The target is the PUA domain of the probable tRNA pseudouridine synthase B from Picrophilus torridus: YPKVIVKETALKNIAHGSDIYPAGIHAITGSPKKGDVVAVYTEKNELVATGTMMVNADEIYDLKVIDIDNVLI

The starting binder is an antibody Fv: VH: QVQLVQSGAEVKKPGSSVKVSCKASGGGDYDYIDHWVRQAPGQGLEYLGYIKSDDGETNYNEKFKGRVTITADKSTSTAYMELSSLRSEDTAVYYCAREAEFLPFAPFLYWGQGTMVTVSS VL: DVVMTQSPLSLPVTLGQPASISCRSSQSLVDSDGDTLLYWFQQRPGQSPRRLIYKVSNRFSGVPDRFSGSGSGTDFTLKISRVEAEDVGVYYCMQSVQKIPTFGQGTKLEIK

The predicted pose of the binder on its target:
Amino acid sequence: YPKVIVKETALKNIAHGSDIYPAGIHAITGSPKKGDVVAVYTEKNELVATGTMMVNADEIYDLKVIDIDNVLI
Amino acid sequence: QVQLVQSGAEVKKPGSSVKVSCKASGGGDYDYIDHWVRQAPGQGLEYLGYIKSDDGETNYNEKFKGRVTITADKSTSTAYMELSSLRSEDTAVYYCAREAEFLPFAPFLYWGQGTMVTVSS
Amino acid sequence: DVVMTQSPLSLPVTLGQPASISCRSSQSLVDSDGDTLLYWFQQRPGQSPRRLIYKVSNRFSGVPDRFSGSGSGTDFTLKISRVEAEDVGVYYCMQSVQKIPTFGQGTKLEIK
């Protein structure tokens, strides 16, 4: 899956299944498209969730980016 | 969508300065880099420099070092490019472009409409 | 500095025919992660440049699939499989392997 690295400050929200907004993202690898499944990692490269892209990566704006599907932590 | 709206066209005399603004609307709360590029009439693109929103780090093309100053006001989501000691060769359209730091694959994701700066005596 | 050299600088094309634009860099565009940081931009008459291709061969969202990029090392190509009237404009390659990116001179595509 394409890799989305989140900021440490977003981990508590992700653990509760909260969706991911641009402010919580550290980096996106590749260019995932709307509807793609992505793997969500910490900055320490630890897999913490899977989710679905709600927009194309190159069209990210100020809205929800990732709908969390599975929390692994 | 993010829109970058630049200040209006300017006519300047040699030896003066110009300051072009670039305001982003609809941008999210994330770290970004604002780039500046110019294009003389009938010519190609020429890079000026950038500013990072997170720490204010700037880097300038050596060709313009000492004449270009790039600043930003994060509270208004506005970047500024100032070019001093203007010459007729500085007549160009000046563009801003924005990169989201979390999308390193897309360095010039959004472009402003351009600002024509004419330097004439 | 990394010098980017495009050819041809002027490219007259018949509608519906293919077009091919070459970009050559003075040194490798491969970064420390193994990515090749070569980009293509399109500038239509009277408009700002717009993003076309990132990392050699990847189209940005909204870019028609008649645009394709290829190449490696220092030699790169942008192809348009069937030129349409809206494709008129200037095409630029760009490297971002350095902190200060550099552009090719541009290739003006026009309908003959």

All structures and binding outcomes here come from prediction, and none has been measured. Numbering runs sequentially along each chain, without an antibody scheme. Binder residues are marked VH or VL, and unmarked residues belong to the target.

The site is built mainly from two stretches of the target. One runs from P22 to K33, where VH F102 of CDR-H3 lies against I25 and I28 and forms a backbone hydrogen bond with I28. The other is an acidic loop, N56 to D62, where CDR-L2 meets N56, D58 and E59, and CDR-H1 meets Y61. Each round mutates the parent sequence, meaning the best design so far.

Round 1 makes VH L103V and VL S61Q. The leucine rests on I28 and A57, and the serine hydrogen-bonds to N56 and D58. Predicted affinity decreases, and the parent sequence stays. No reliable pose emerges to explain why, although glutamine may be too long to reproduce serine's close-range bonds.

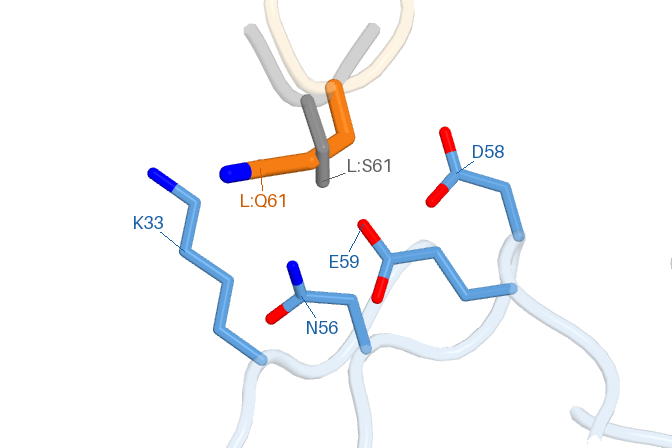
VL S61Q near target N56, D58 and E59, with the old side chain gray, the new one orange and target residues blue. Each close-up shows one of several predicted models, with close polar atoms joined by dashes; a bond that most other predictions lack is treated as absent in the text.

Round 2 combines VH L103V, F105Y and A106L. The leucine touches I28 and A57, the phenylalanine touches G30 and S31, and the alanine has no steady partner. The calculation favors the set, which becomes the parent sequence. VH L106 now covers A57 and D58, VH Y105 lies on S31, and VH V103 only grazes its neighbors. VL K55 gains a hydrogen bond to S31, while VH Y110 loses one to I60. The new leucine plausibly fills space that alanine leaves empty, but the mutations share the credit.

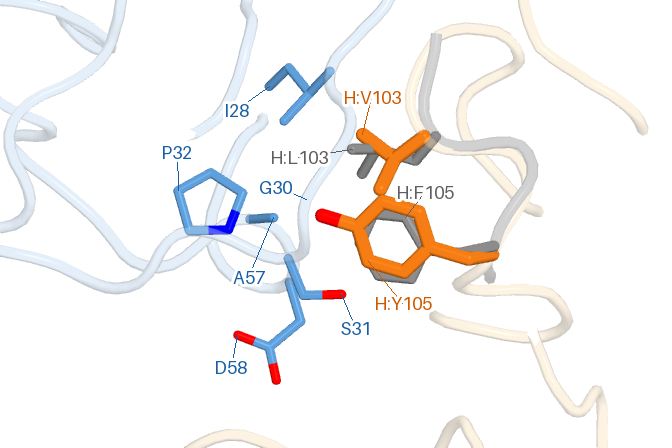
VH F105Y and L103V with target I28, G30, S31 and A57.

Round 3 changes CDR-L2 with VL K55V, F60M and S61N. The lysine bonds to S31, the phenylalanine leans on D58, and the serine bonds to N56 and D58. Predicted affinity decreases sharply, so all three are dropped. The variant cannot be placed with confidence. Valine cannot supply lysine's side-chain hydrogen bond, which may be part of the cost.

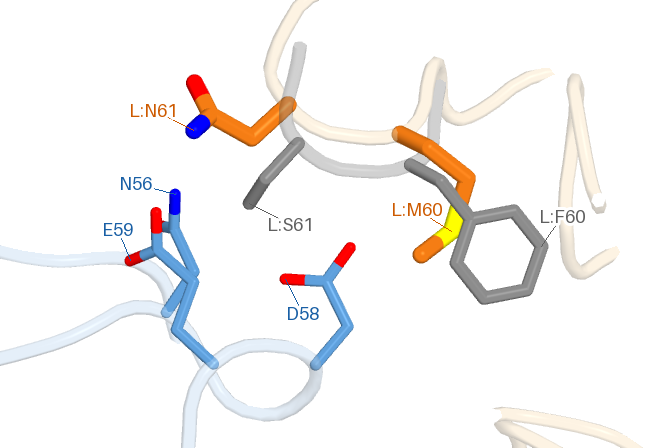
VL S61N and F60M, overlaid on the parent pose, beside target N56, D58 and E59.

Round 4 introduces VH F102I, L106G and L109P. The phenylalanine sits among P22, I25, I28 and I60, and both leucines touch D58. The set is strongly disfavored by the calculation and is discarded, with its contacts uncertain. Glycine removes a side chain and proline restricts the backbone, so either could reshape CDR-H3.

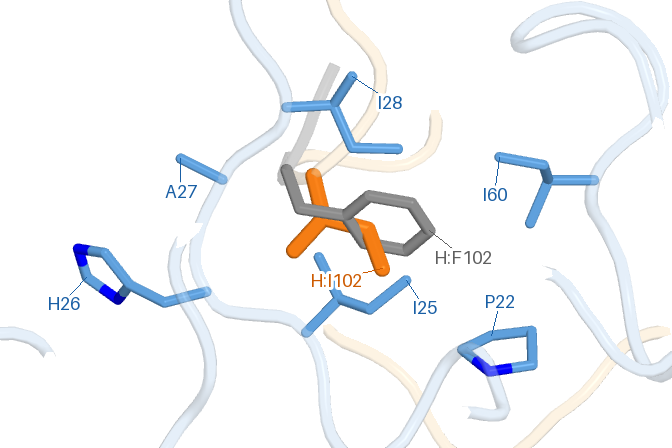
VH F102I, overlaid on the parent pose, among target P22, I25, I28 and I60.

Round 5 pairs VH F102Y, on that same hydrophobic patch, with VL S61R, at the serine bonded to N56 and D58. They are predicted to destabilize the complex greatly, and neither is kept. Without a dependable structure, we can only suspect that a hydroxyl suits the patch poorly or that arginine crowds the loop.

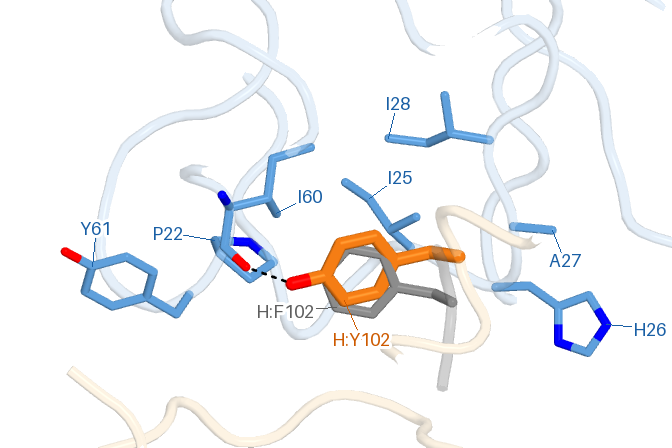
VH F102Y with target P22, I25, I28 and I60.

Round 6 tries VH E99Q and VL F60Y. The glutamate has no lasting target contact, while the phenylalanine lies against D58. Predicted affinity increases, and both enter the parent sequence. Tyrosine still touches D58 and glutamine finds no partner, so the contacts do not explain the gain. Removing a negative charge may help against an acidic site.

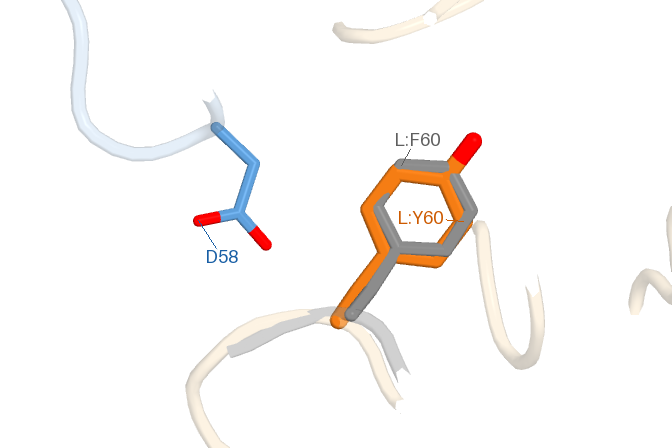
VL F60Y beside target D58.

Round 7 brings VL Y60K and S61K, replacing the ring on D58 and the serine bonded to N56 and D58. The calculation heavily disfavors the pair, leaving the parent sequence unchanged. VL K60 still touches D58 and VL K61 forms a salt bridge with E59, but the serine's hydrogen bonds are gone. Complementary charge apparently cannot make up for losing those bonds and the ring.

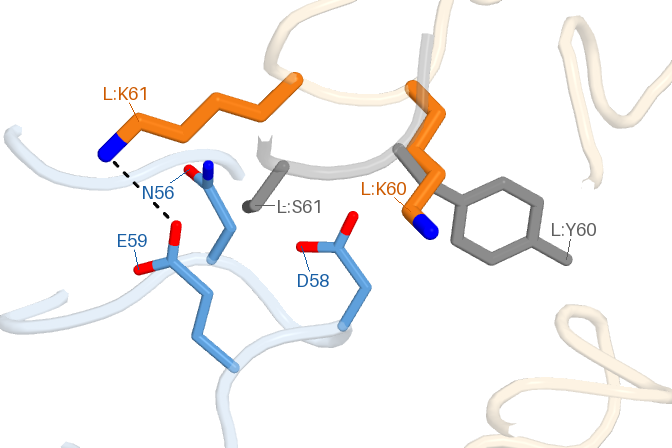
VL S61K and Y60K with target N56, D58 and E59.

Round 8 makes VH Y30F and L106G, where tyrosine touches P22 and leucine covers A57 and D58. A large decrease in predicted affinity rules the pair out, and the pose is unresolved. Glycine again strips away the leucine's packing surface, though the missing tyrosine hydroxyl could also matter.

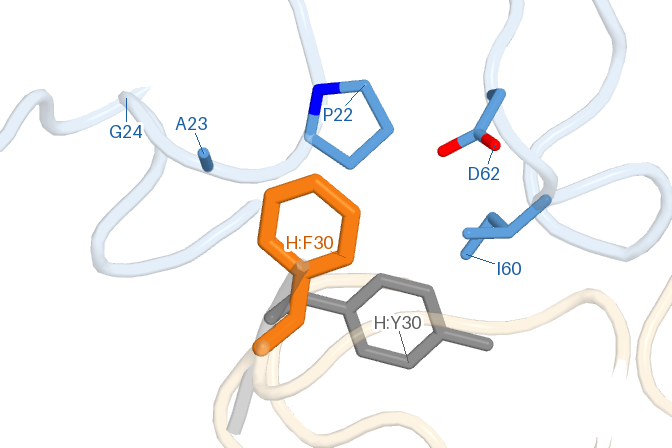
VH Y30F, overlaid on the parent pose, near target P22, A23 and D62.

Round 9 tests VH Y105D and L109W. The tyrosine lies over I28 and S31, and the leucine meets D58. The pair is predicted to destabilize the complex severely and is set aside. No trustworthy pose results. Aspartate may be repelled by the acidic loop, and tryptophan may be too bulky.

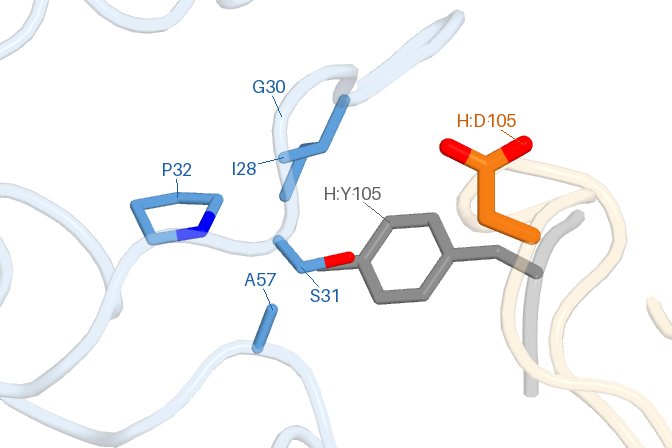
VH Y105D with target I28, S31 and A57.

Round 10 restores two starting residues through VH Y105F and L106A, replacing the tyrosine on I28 and S31 and the leucine on A57 and D58. Predicted affinity decreases steeply, and the parent sequence stands. Phenylalanine touches S31, A57 and D58, alanine has no steady contact, and VL K55 loses its bond to S31. Because VH V103 remains, this suggests that the tyrosine, the leucine or both contribute to the gain in round 2.

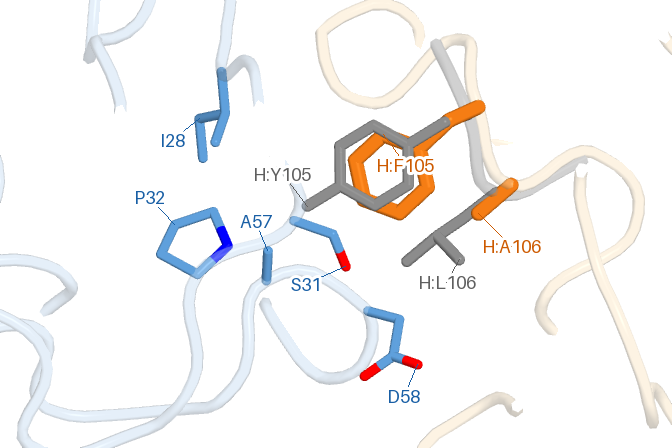
VH Y105F and L106A with target I28, S31, A57 and D58.

Round 11 combines VH F102H, VH Y110I and VL S61N. The phenylalanine occupies the hydrophobic patch, the tyrosine brushes D58 and I60, and the serine bonds to N56 and D58. The calculation strongly disfavors the variant, which is dropped. Its placement is uncertain, but polar histidine on nonpolar surface and the loss of the serine are both plausible costs.

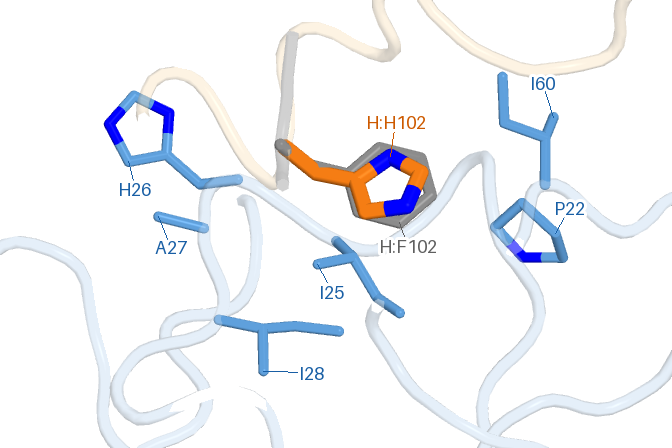
VH F102H among target P22, I25, I28 and I60.

Round 12 makes VH E101A and F102I. The glutamate has no steady partner, and the phenylalanine touches P22, I25, I28 and I60. Together they are predicted to stabilize the complex, and both are carried forward. Isoleucine nestles against P22, I25 and H26 and keeps the backbone bond to I28, while alanine makes no stable contact. The branched side chain, the lost negative charge or both may help. Round 4's loss now seems likelier to stem from its other mutations.

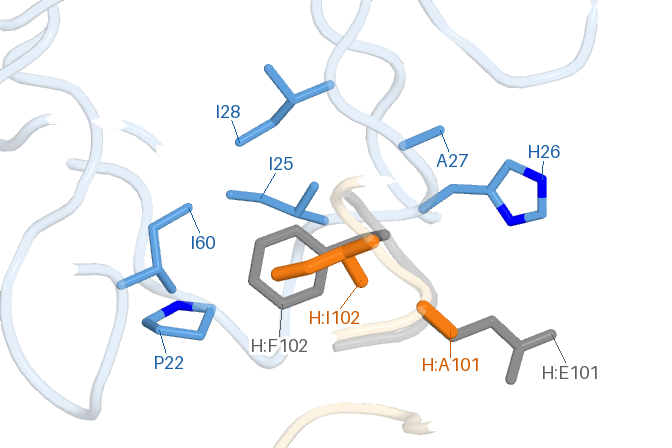
VH F102I and E101A with target P22, I25, H26 and I28.

Round 13 tries VH G27A and I102V. The glycine grazes Y61, and the isoleucine meets P22, I25 and H26. Predicted affinity decreases, so neither is adopted. Valine keeps the backbone bond but no longer reaches P22. VH G28 also loses its bond to Y61, and VH Y105 its packing on I28. Either the shorter side chain or a shift in CDR-H1 could be responsible.

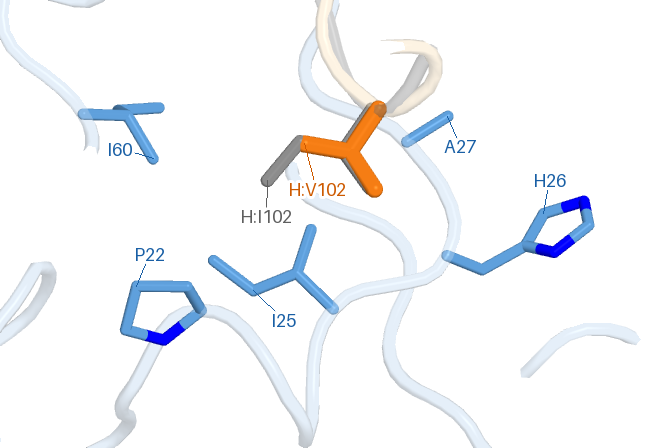
VH I102V with target P22, I25 and H26.

Round 14 pairs VH G28H with VL D31N. The glycine bonds backbone to backbone with Y61, and the aspartate has no regular target contact. Predicted affinity is essentially unchanged, and the parent sequence is retained. Neither new residue holds a contact, but VH V2 settles against Y61, perhaps offsetting the lost bond.

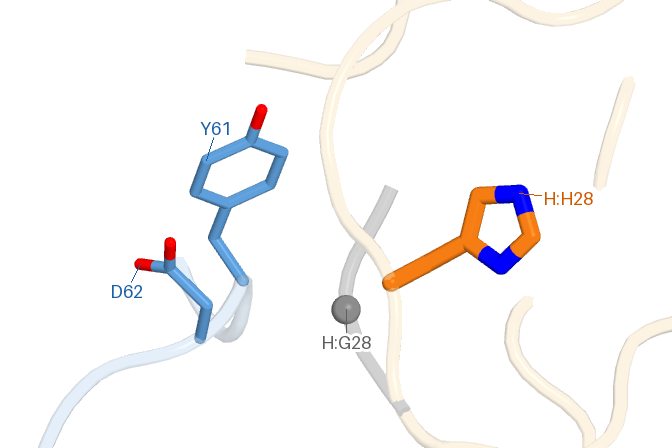
VH G28H near target Y61 and D62.

Round 15 repeats VH G28H, at the glycine bonded to Y61, alongside VH A100L, at an alanine without a steady partner. This pair is disfavored by the calculation and left behind. Neither new residue engages the target consistently, although VH Y30 gains a bond to the Y61 backbone. Comparison with round 14 points toward the leucine, which may disturb CDR-H3 from within.

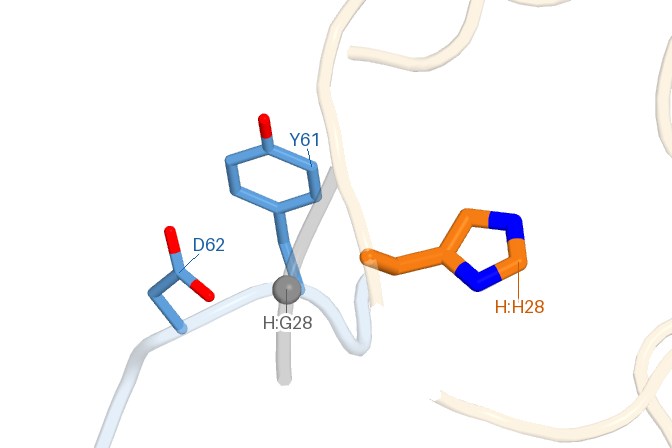
VH G28H shown with target Y61 and D62.

Round 16 makes VH V103L and VL Y60L, where valine touches A57 and tyrosine touches D58. Predicted affinity decreases greatly, and both are rejected. VH L103 reaches I28 and A57, and VL L60 still meets D58. Elsewhere, some contacts appear, but VH G28 and VH Y30 lose their hold on Y61, and VH I102 leaves P22. The larger VH side chain or the missing VL ring may shift the whole fit.

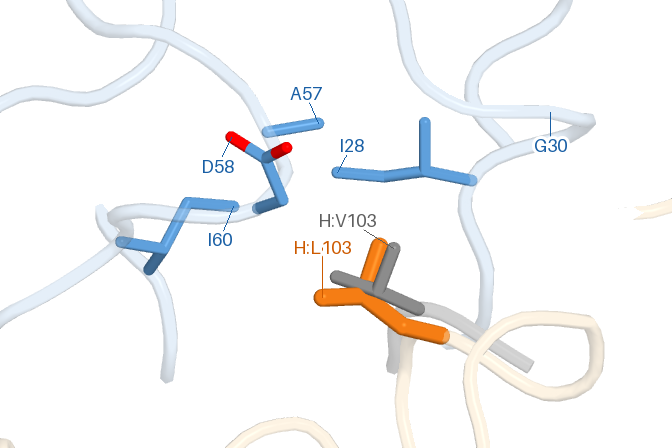
VH V103L with target I28, A57 and D58.

The best design overall comes from round 12: VH: QVQLVQSGAEVKKPGSSVKVSCKASGGGDYDYIDHWVRQAPGQGLEYLGYIKSDDGETNYNEKFKGRVTITADKSTSTAYMELSSLRSEDTAVYYCARQAAIVPYLPFLYWGQGTMVTVSS VL: DVVMTQSPLSLPVTLGQPASISCRSSQSLVDSDGDTLLYWFQQRPGQSPRRLIYKVSNRYSGVPDRFSGSGSGTDFTLKISRVEAEDVGVYYCMQSVQKIPTFGQGTKLEIK

It carries VH E99Q, E101A, F102I, L103V, F105Y and A106L, plus VL F60Y. The calculation strongly favors it over the start, with moderate confidence in the predicted interface.

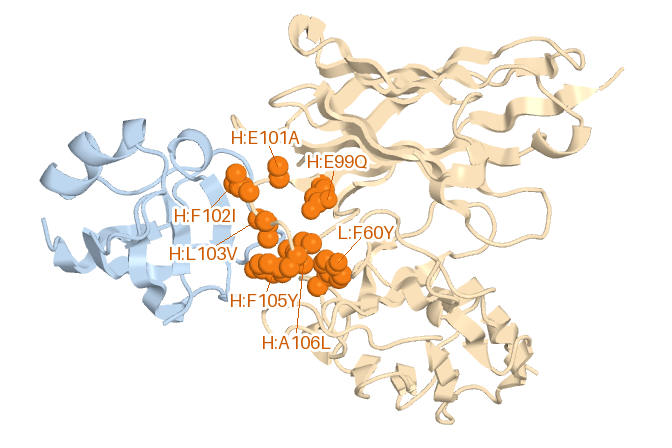
The final complex, with the target pale blue, the binder pale orange and side chains that differ from the start as orange spheres.

Against this target, the predictions favor a largely hydrophobic CDR-H3 spanning both stretches. That means isoleucine at VH 102 against P22, I25 and H26, with its backbone bonded to I28, and a compact valine at VH 103 on A57. Tyrosine at VH 105 covers I28 and S31, and leucines at VH 106 and 109 meet D58.

Around this core, they favor VL K55 bonding to S31, an aromatic ring at VL 60, and a small serine at VL 61 bonding to N56 and D58. In CDR-H1, VH Y30 rests on P22 and Y61, VH D31 pairs with K7, and the backbones of VH G28 and VH D29 bond to Y61 and A23 respectively, though the glycine appears replaceable. Shedding CDR-H3 acids that lack a target partner may also help.

The predictions disfavor variants that replace VL S61, remove the ring at VL 60, shrink VH L106, enlarge VH A100 or put polar groups at VH 102. Each of these changes comes with other mutations, so the individual lessons are inferences. Even beside the acidic loop, close fit and hydrogen bonding appear to count for more than added positive side chains.